# Mutational analysis of an antibody Fv against an SCP2 domain-containing protein

The target was an SCP2 domain-containing protein: MRFGSNEYLQKVKEITNSDEKYEQMVKNEDATYTFIIEPEPEKGVKEGIVLGYSMKNGKMVDIWPGERETDFVISGSYGVWVDLVTGRMGVTSAFLQRKLRIRGEFSRILKLSKPTEYWIQLLRKIPTEFDGVYSKFNIGGES

The starting Fv, numbered sequentially along each chain, was: VH: QVQLVQSGAEVKKPGASVKVSCKASGYTFTHSSIHWVRQAPGQGLEWMGYIRPEYDTTKYNEKFRGKATMTSDTSASTAYMELSSLRSDDTAVYYCARKNYYERTFAYWGQGTTVTVSS VL: DIVMTQSPSTLSASVGDRVTITCKASQDVIIQLAWYQQKPGKAPKLLISDADTLQSGVPSRFSGSGSGTEFTLTISSLQPDDFATYFCQQSANKTLTFGQGTKLEIK

Predicted structure:
Amino acid sequence: MRFGSNEYLQKVKEITNSDEKYEQMVKNEDATYTFIIEPEPEKGVKEGIVLGYSMKNGKMVDIWPGERETDFVISGSYGVWVDLVTGRMGVTSAFLQRKLRIRGEFSRILKLSKPTEYWIQLLRKIPTEFDGVYSKFNIGGES
Amino acid sequence: QVQLVQSGAEVKKPGASVKVSCKASGYTFTHSSIHWVRQAPGQGLEWMGYIRPEYDTTKYNEKFRGKATMTSDTSASTAYMELSSLRSDDTAVYYCARKNYYERTFAYWGQGTTVTVSS
Amino acid sequence: DIVMTQSPSTLSASVGDRVTITCKASQDVIIQLAWYQQKPGKAPKLLISDADTLQSGVPSRFSGSGSGTEFTLTISSLQPDDFATYFCQQSANKTLTFGQGTKLEIK
Repeated sequence: MRFGSNEYLQKVKEITNSDEKYEQMVKNEDATYTFIIEPEPEKGVKEGIVLGYSMKNGKMVDIWPGERETDFVISGSYGVWVDLVTGRMGVTSAFLQRKLRIRGEFSRILKLSKPTEYWIQLLRKIPTEFDGVYSKFNIGGES
Repeated sequence: QVQLVQSGAEVKKPGASVKVSCKASGYTFTHSSIHWVRQAPGQGLEWMGYIRPEYDTTKYNEKFRGKATMTSDTSASTAYMELSSLRSDDTAVYYCARKNYYERTFAYWGQGTTVTVSS
Repeated sequence: DIVMTQSPSTLSASVGDRVTITCKASQDVIIQLAWYQQKPGKAPKLLISDADTLQSGVPSRFSGSGSGTEFTLTISSLQPDDFATYFCQQSANKTLTFGQGTKLEIK
């Protein structure tokens, strides 16, 4: 399925809500998130993606395309997001190298580093098709 | 276009209460929080807290906990702030402001409501 | 709470001058710092977010810089419309705080 498509977002919600370890990691930290995936037109990615989701009591209760106010806003280029989802880069490394920008309450951002790293690993279970030059990193879904 | 329109000026006695309204238009009311900021005469800006209409949740600056109560009416696209047990040092201009989607900053403000507490 | 301290408290300047206002945070706010302009009887106007990002419709003579705990607002060539009070605001903590303000007056 296409990275960032509506089908992809619904699968993200399904996989997130099926994982007990992640649920326990975040059950006490209700939060909302915006992910901004910036375009790279010269690499065949003409359009960016903006999406958000809500976590309550360890469950993803909503996921949506587009803009709303959220507690945290995380932005980076399409290629950075491909690197994160495929395991070619870690979240902490991306932040320290300034390839991700994170907005929100600083003390809460620090608490979310380990849960977020784990959560991105869950996304590797989703059969994923990337755009442009990044299609060479597609994630197969045979199971 | 985003617009926030506040209720008019209020003159109150010590010990009374006041409820200031902030009517929003030009955006989906539930998609952004309404924050309240006060400015006492000749003073700077103080953040008081917010109401998030989507989840009907509030956050208060501890300085104003128990003094201010923030609510909203989604059907009227209106946020409210009630101040209780008014004292003379509650005399100020009270602004509502809409949080920007990406930053915890405010591009859109109401015109302000002057609350005067005098005996 | 993160205390935001502005300097100077009052600044006298002439049209055409280059002016700089500083803002110090008591804790690291990385780049979560905004600048506002306020004229008497008016609500604050957002000029700059994320320390250096100019808001739409704000003249290019305004610029911001800094990170961590020290930030500056610069007006490269002061215009008559720029005489106002300026506030910095941090958004790194659960409690949002403003600097005490800098009043920019005509000399």

All structures and effects on binding were predicted, and none was measured.

Design 1. The starting Fv, as the first template, received heavy R52Q. The arginine had formed salt bridges with target E69 and D71. With this mutation the target was predicted to be held more tightly, and the design became the template. Glutamine made no lasting contact, but the Fv shifted and heavy K99 paired with target E69. The gain may have come from this repositioning.

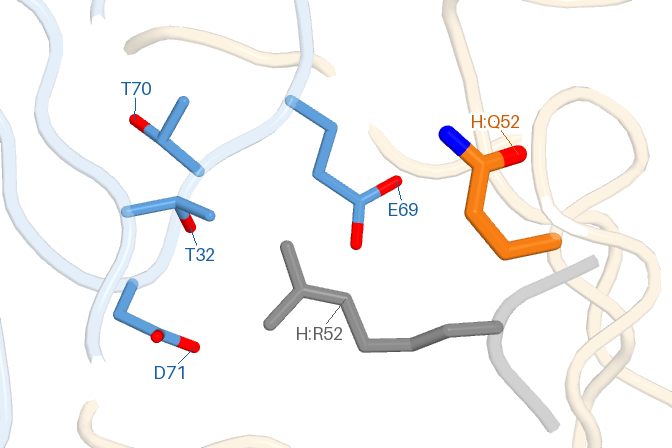
Heavy R52Q near target E69, T70 and D71, with the old side chain gray, the new one orange and target residues blue. Throughout, dashed lines are the polar contacts of just the one model drawn; only those that persist from model to model count as bonds in the text.

Design 2. Heavy Y55W was combined with heavy Y101R. Heavy Y55 had only grazed the target, while heavy Y101 had lain against target T34, I36 and E67–E69, hydrogen-bonding to E67. Predicted engagement was reduced, and the template was kept. The tryptophan met target R68 and the arginine paired with target E67, but the Fv moved and lost the heavy K99 salt bridge. Neither mutation could be blamed alone.

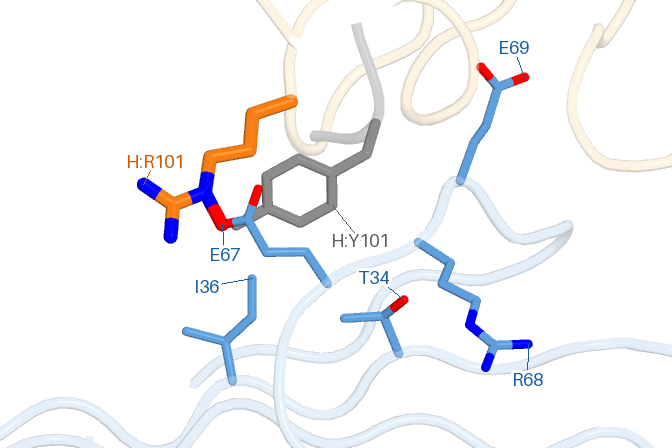
Heavy Y101R beside target T34, I36 and E67–E69.

Design 3. Light Q32T replaced a glutamine that rested on target R103 and G104 and hydrogen-bonded to the G104 backbone. The prediction flagged a large affinity loss, and the template stood. No reliable binding arrangement emerged. Threonine was probably too short to reach that backbone.

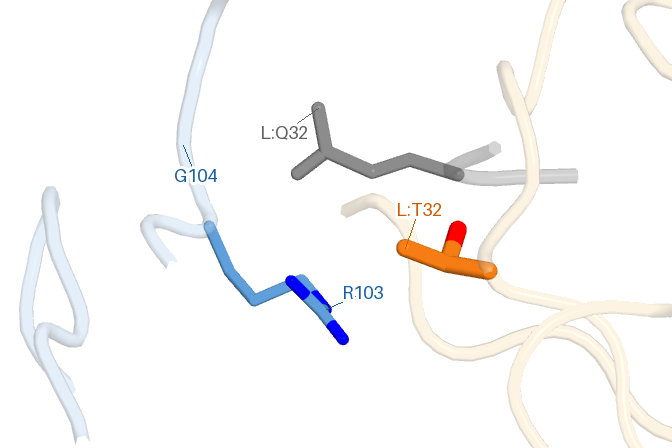
Light Q32T with target R103 and G104.

Design 4. Heavy Y101D was paired with light K94Y. The tyrosine had covered target T34, I36 and E67–E69, and the lysine had formed a salt bridge with target D71. The target was expected to be held far more weakly, so neither mutation was kept. The Fv could not be placed with confidence. Aspartate may have been repelled by target E67 and E69, although removing the lysine could also have mattered.

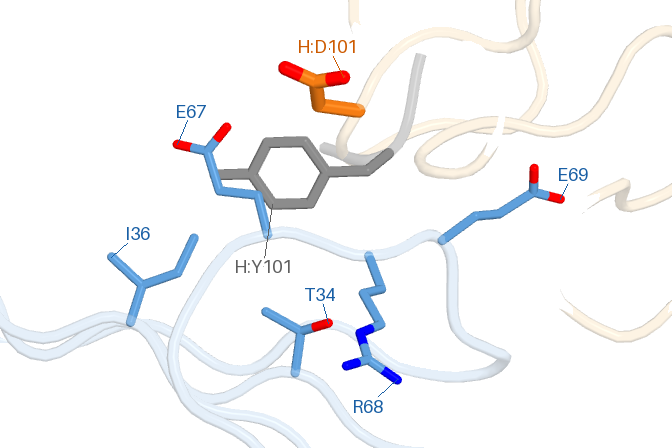
Heavy Y101D laid onto the template's pose, near target T34, I36 and E67–E69.

Design 5. Heavy Y102R was combined with light I31D. The tyrosine had touched target I36, V73 and R103, with a backbone hydrogen bond to R103; the isoleucine had lacked a consistent partner. Computed engagement was greatly improved, and this design became the template. The arginine kept the target I36 contact and the backbone bond, while the aspartate formed a salt bridge with target R101. Better charge matching was a plausible cause, but the two contributions were not separated.

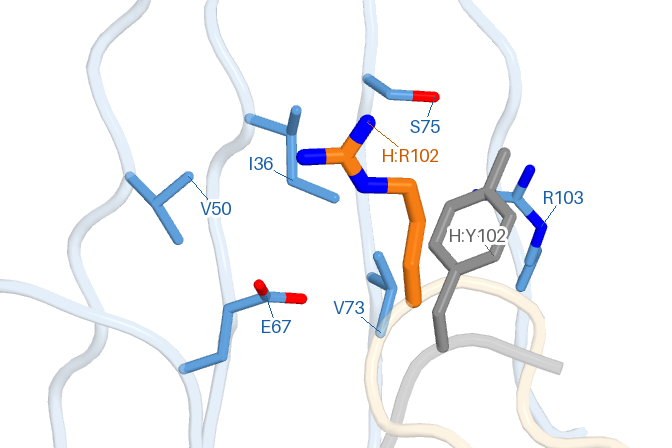
Heavy Y102R among target I36, E67, V73 and R103.

Design 6. Heavy S33A altered a serine that hydrogen-bonded to target E69 through both backbone and side chain. The prediction indicated an affinity gain, and the mutation entered the template. Alanine retained the backbone bond, and heavy H35 gained a hydrogen bond to target E69, perhaps more than compensating for the missing hydroxyl.

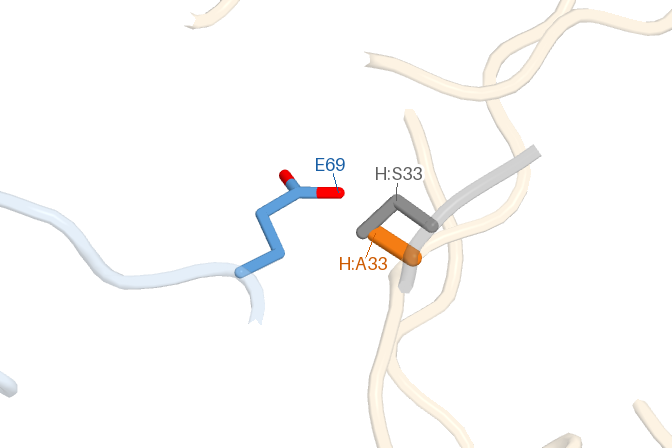
Heavy S33A next to target E69.

Design 7. Light N93Y replaced an asparagine that only brushed target E105. The target was predicted to be held about equally tightly, and the template was unchanged. The tyrosine and light A92 both settled against target F106, but this added contact brought no evident benefit.

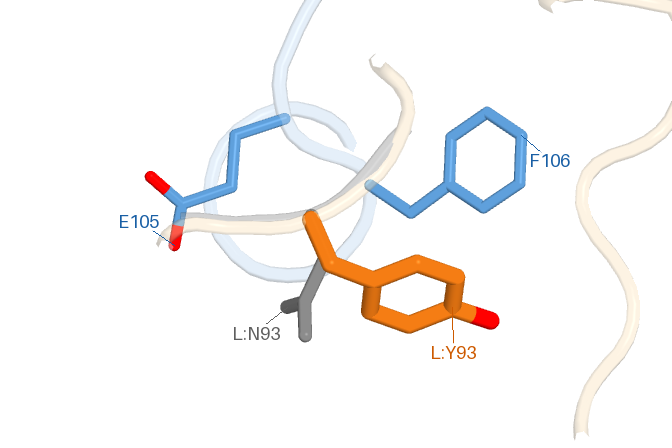
Light N93Y with target E105 and F106.

Design 8. Heavy H31W replaced a histidine that lay against and hydrogen-bonded to target R68, and shared a backbone-to-backbone bond with target E69. Modelled engagement was reduced, and the mutation was set aside. Tryptophan preserved the packing and backbone bond but not the hydrogen bond to target R68. Heavy S32 and H35 also lost their bonds to target E69, suggesting that the larger ring disturbed this polar network.

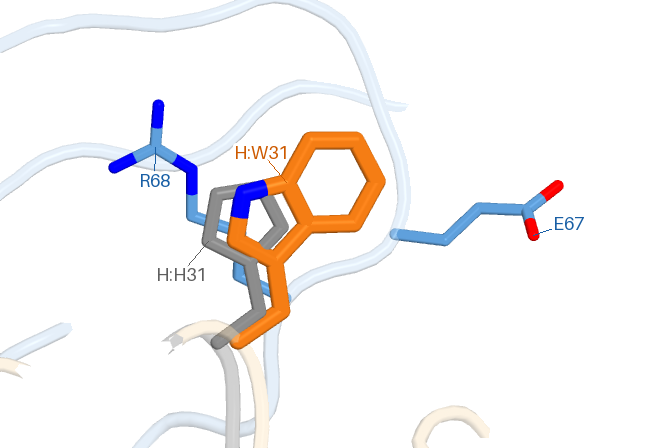
Heavy H31W beside target E67 and R68.

Design 9. Heavy R102F replaced an arginine that touched target I36, formed a salt bridge with target E67 and bonded through its backbone to target R103. A large affinity loss was predicted, and the template was retained. Phenylalanine lay instead against target V73, S75 and R101–R103. The Fv shifted, and heavy H31 lost its hold on target R68 and E69. The ring may have gained its new seat at the expense of those contacts.

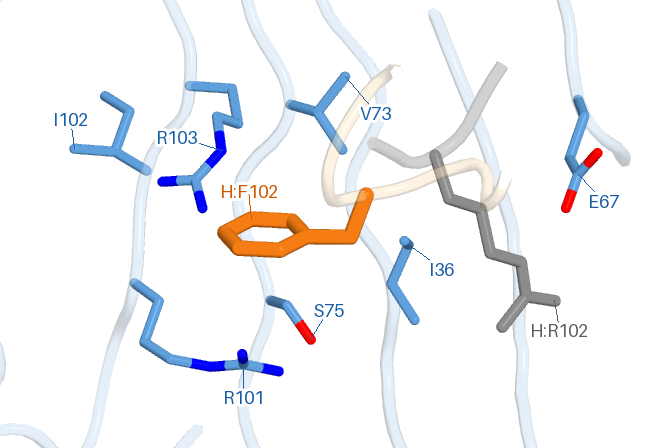
Heavy R102F among target I36, E67, V73, S75 and R101–R103.

Design 10. Light Q32T was made again on the current template, where the glutamine still touched target R103 and bonded to the target G104 backbone. The target was expected to be held far more weakly, and glutamine was kept. Threonine found no stable partner, and hydrogen bonds from heavy H35 and R102 also disappeared. Glutamine's reach thus appeared to steady the interface across both chains.

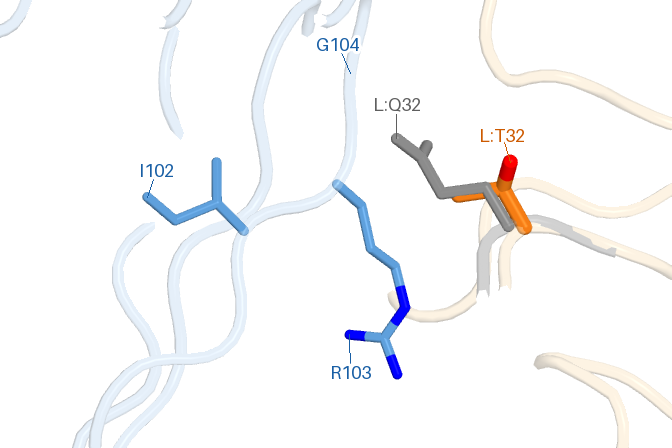
Light Q32T near target I102, R103 and G104.

Design 11. Heavy A33N, heavy R104L and light N93G were made together. The alanine's backbone had bonded to target E69; the arginine had touched target V73 and bonded to the backbone of target T70 and D71; light N93 had grazed target E105. Predicted engagement was improved, and all three entered the template. Heavy N33 added packing and a side-chain hydrogen bond to target E69, leucine kept the target V73 contact, and glycine remained peripheral. Elsewhere, heavy Y55 bonded to target S54 and light A92 met target F106. Closer enclosure of target E69 may have helped, though no mutation was tested alone.

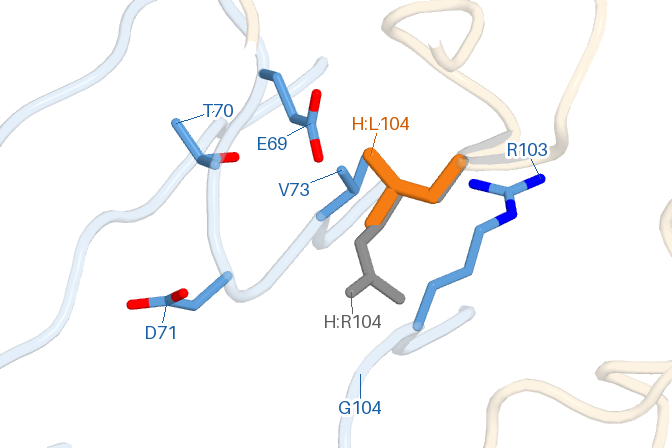
Heavy R104L near target T70, D71, V73 and R103.

Design 12. Heavy Y101T replaced the ring lying along target E67–E69. The prediction suggested little change in affinity, and the template stood. Threonine touched target E67 and R68 and hydrogen-bonded to E67, so a small, neutral polar residue apparently sufficed.

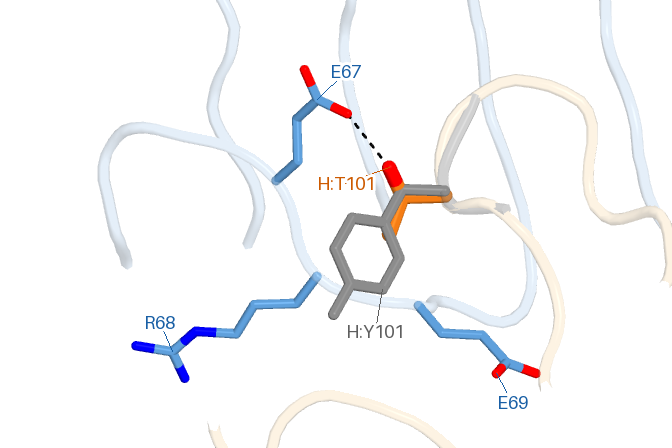
Heavy Y101T beside target E67, R68 and E69.

Design 13. Heavy R102G removed the side chain that touched target I36 and paired with target E67. The target was predicted to be held about as tightly, and the template kept its arginine. Glycine made only glancing contacts, while heavy L104 moved from target V73 to R103. The arginine's salt bridge therefore seemed dispensable, which suggested that phenylalanine's earlier penalty came from the ring itself.

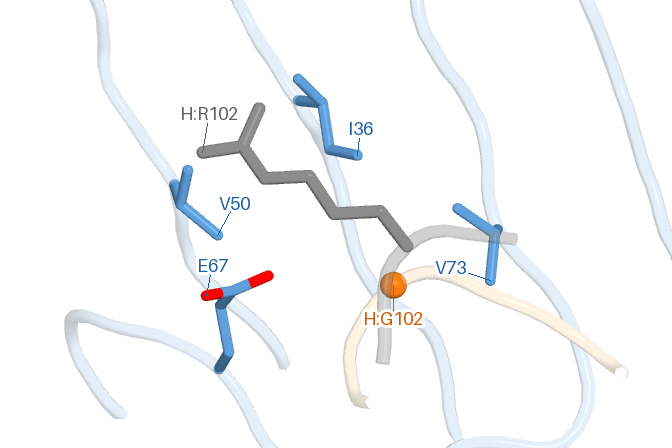
Heavy R102G among target I36, V50, E67 and V73.

Design 14. Heavy H31Q was combined with heavy R102Y. The histidine had hydrogen-bonded to target R68, and the arginine had paired with target E67. Computed engagement was reduced, and neither mutation was adopted. Glutamine still lay against target R68 but lacked the hydrogen bond, while tyrosine touched target I36 and V50 and bonded to E67. The lost histidine bond echoed design 8, although the aromatic residue could have shared responsibility.

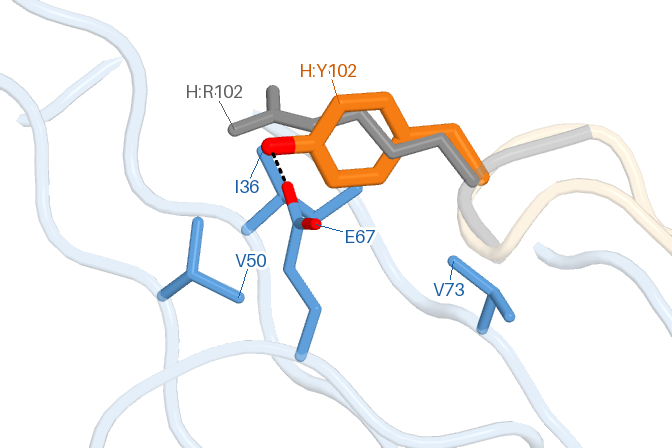
Heavy R102Y among target I36, V50, E67 and V73.

Design 15. Light D50G removed an aspartate that formed salt bridges with target R101 and R103. The prediction pointed to roughly unchanged affinity, and the template was retained. Glycine scarcely reached target R103, but heavy E103 and light D31 both paired with that arginine, probably making up the loss.

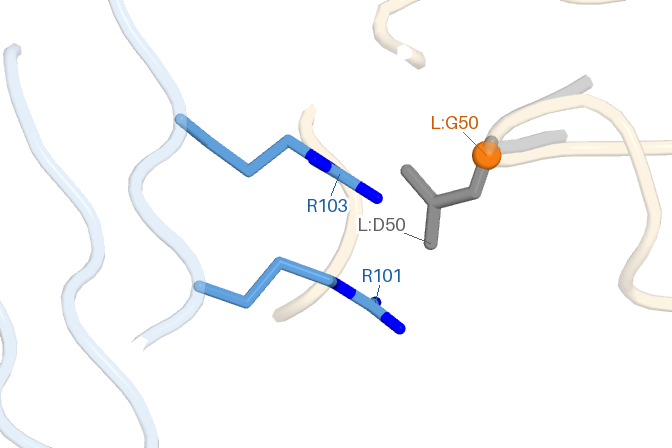
Light D50G with target R101 and R103.

Design 16. Heavy E103Q was paired with light K94P. The glutamate had only skimmed target R103, and the lysine had rested against target E105. The target was expected to be held about equally tightly, and the template stayed. Both replacements kept the same contacts, suggesting that neither charge was important here.

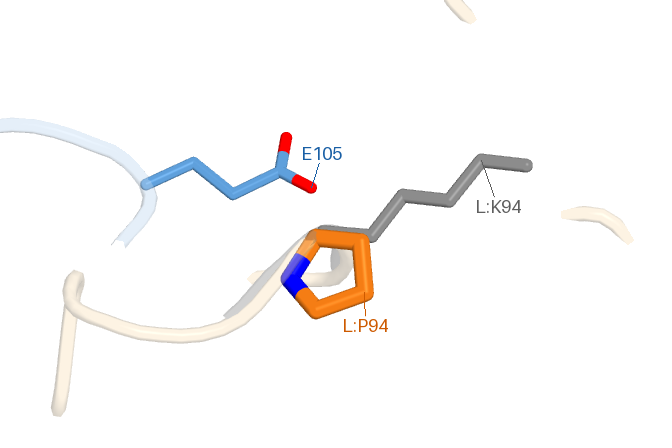
Light K94P beside target E105.

Design 11 was the best overall, with far better predicted binding than the starting Fv. It carried heavy S33N, R52Q, Y102R and R104L, with light I31D and N93G: VH: QVQLVQSGAEVKKPGASVKVSCKASGYTFTHSNIHWVRQAPGQGLEWMGYIQPEYDTTKYNEKFRGKATMTSDTSASTAYMELSSLRSDDTAVYYCARKNYRELTFAYWGQGTTVTVSS VL: DIVMTQSPSTLSASVGDRVTITCKASQDVIDQLAWYQQKPGKAPKLLISDADTLQSGVPSRFSGSGSGTEFTLTISSLQPDDFATYFCQQSAGKTLTFGQGTKLEIK

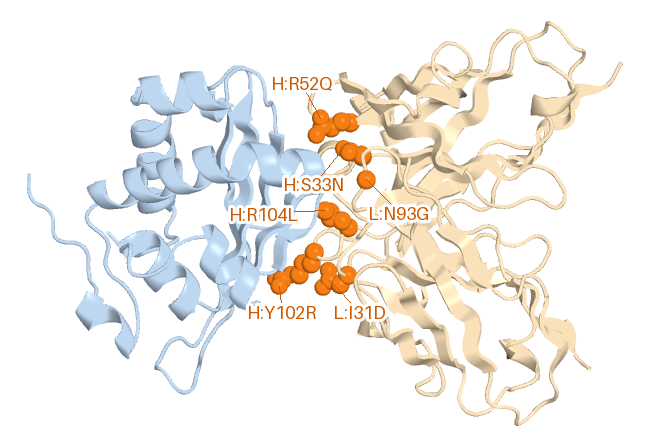
The final complex, with the target pale blue, the Fv pale orange and side chains differing from the start as orange spheres.

The predictions favored a binder that held two target loops through well-placed hydrogen bonds. At target E67–E69, they favored histidine at heavy 31 for R68, with compact polar residues (heavy S32, N33 and H35) around E69, although alanine also served at heavy 33. At target G104, they favored glutamine at light 32, long enough to reach the backbone. Acidic residues at light 31 and 50 complemented target R101 and R103, though light D50 was dispensable when neighboring acids took over. Nonpolar contacts completed the site, with heavy L104 on target V73 and light I30 and A92 on target F106.

The predictions accepted tyrosine or threonine at heavy 101 and arginine or glycine at heavy 102, and tolerated changes at heavy 103 and light 93. They disfavored threonine at light 32, tryptophan at heavy 31, phenylalanine at heavy 102 and, despite its salt bridges, arginine at heavy 52. Either charge at heavy 101 also appeared best avoided, although each was examined only alongside another mutation.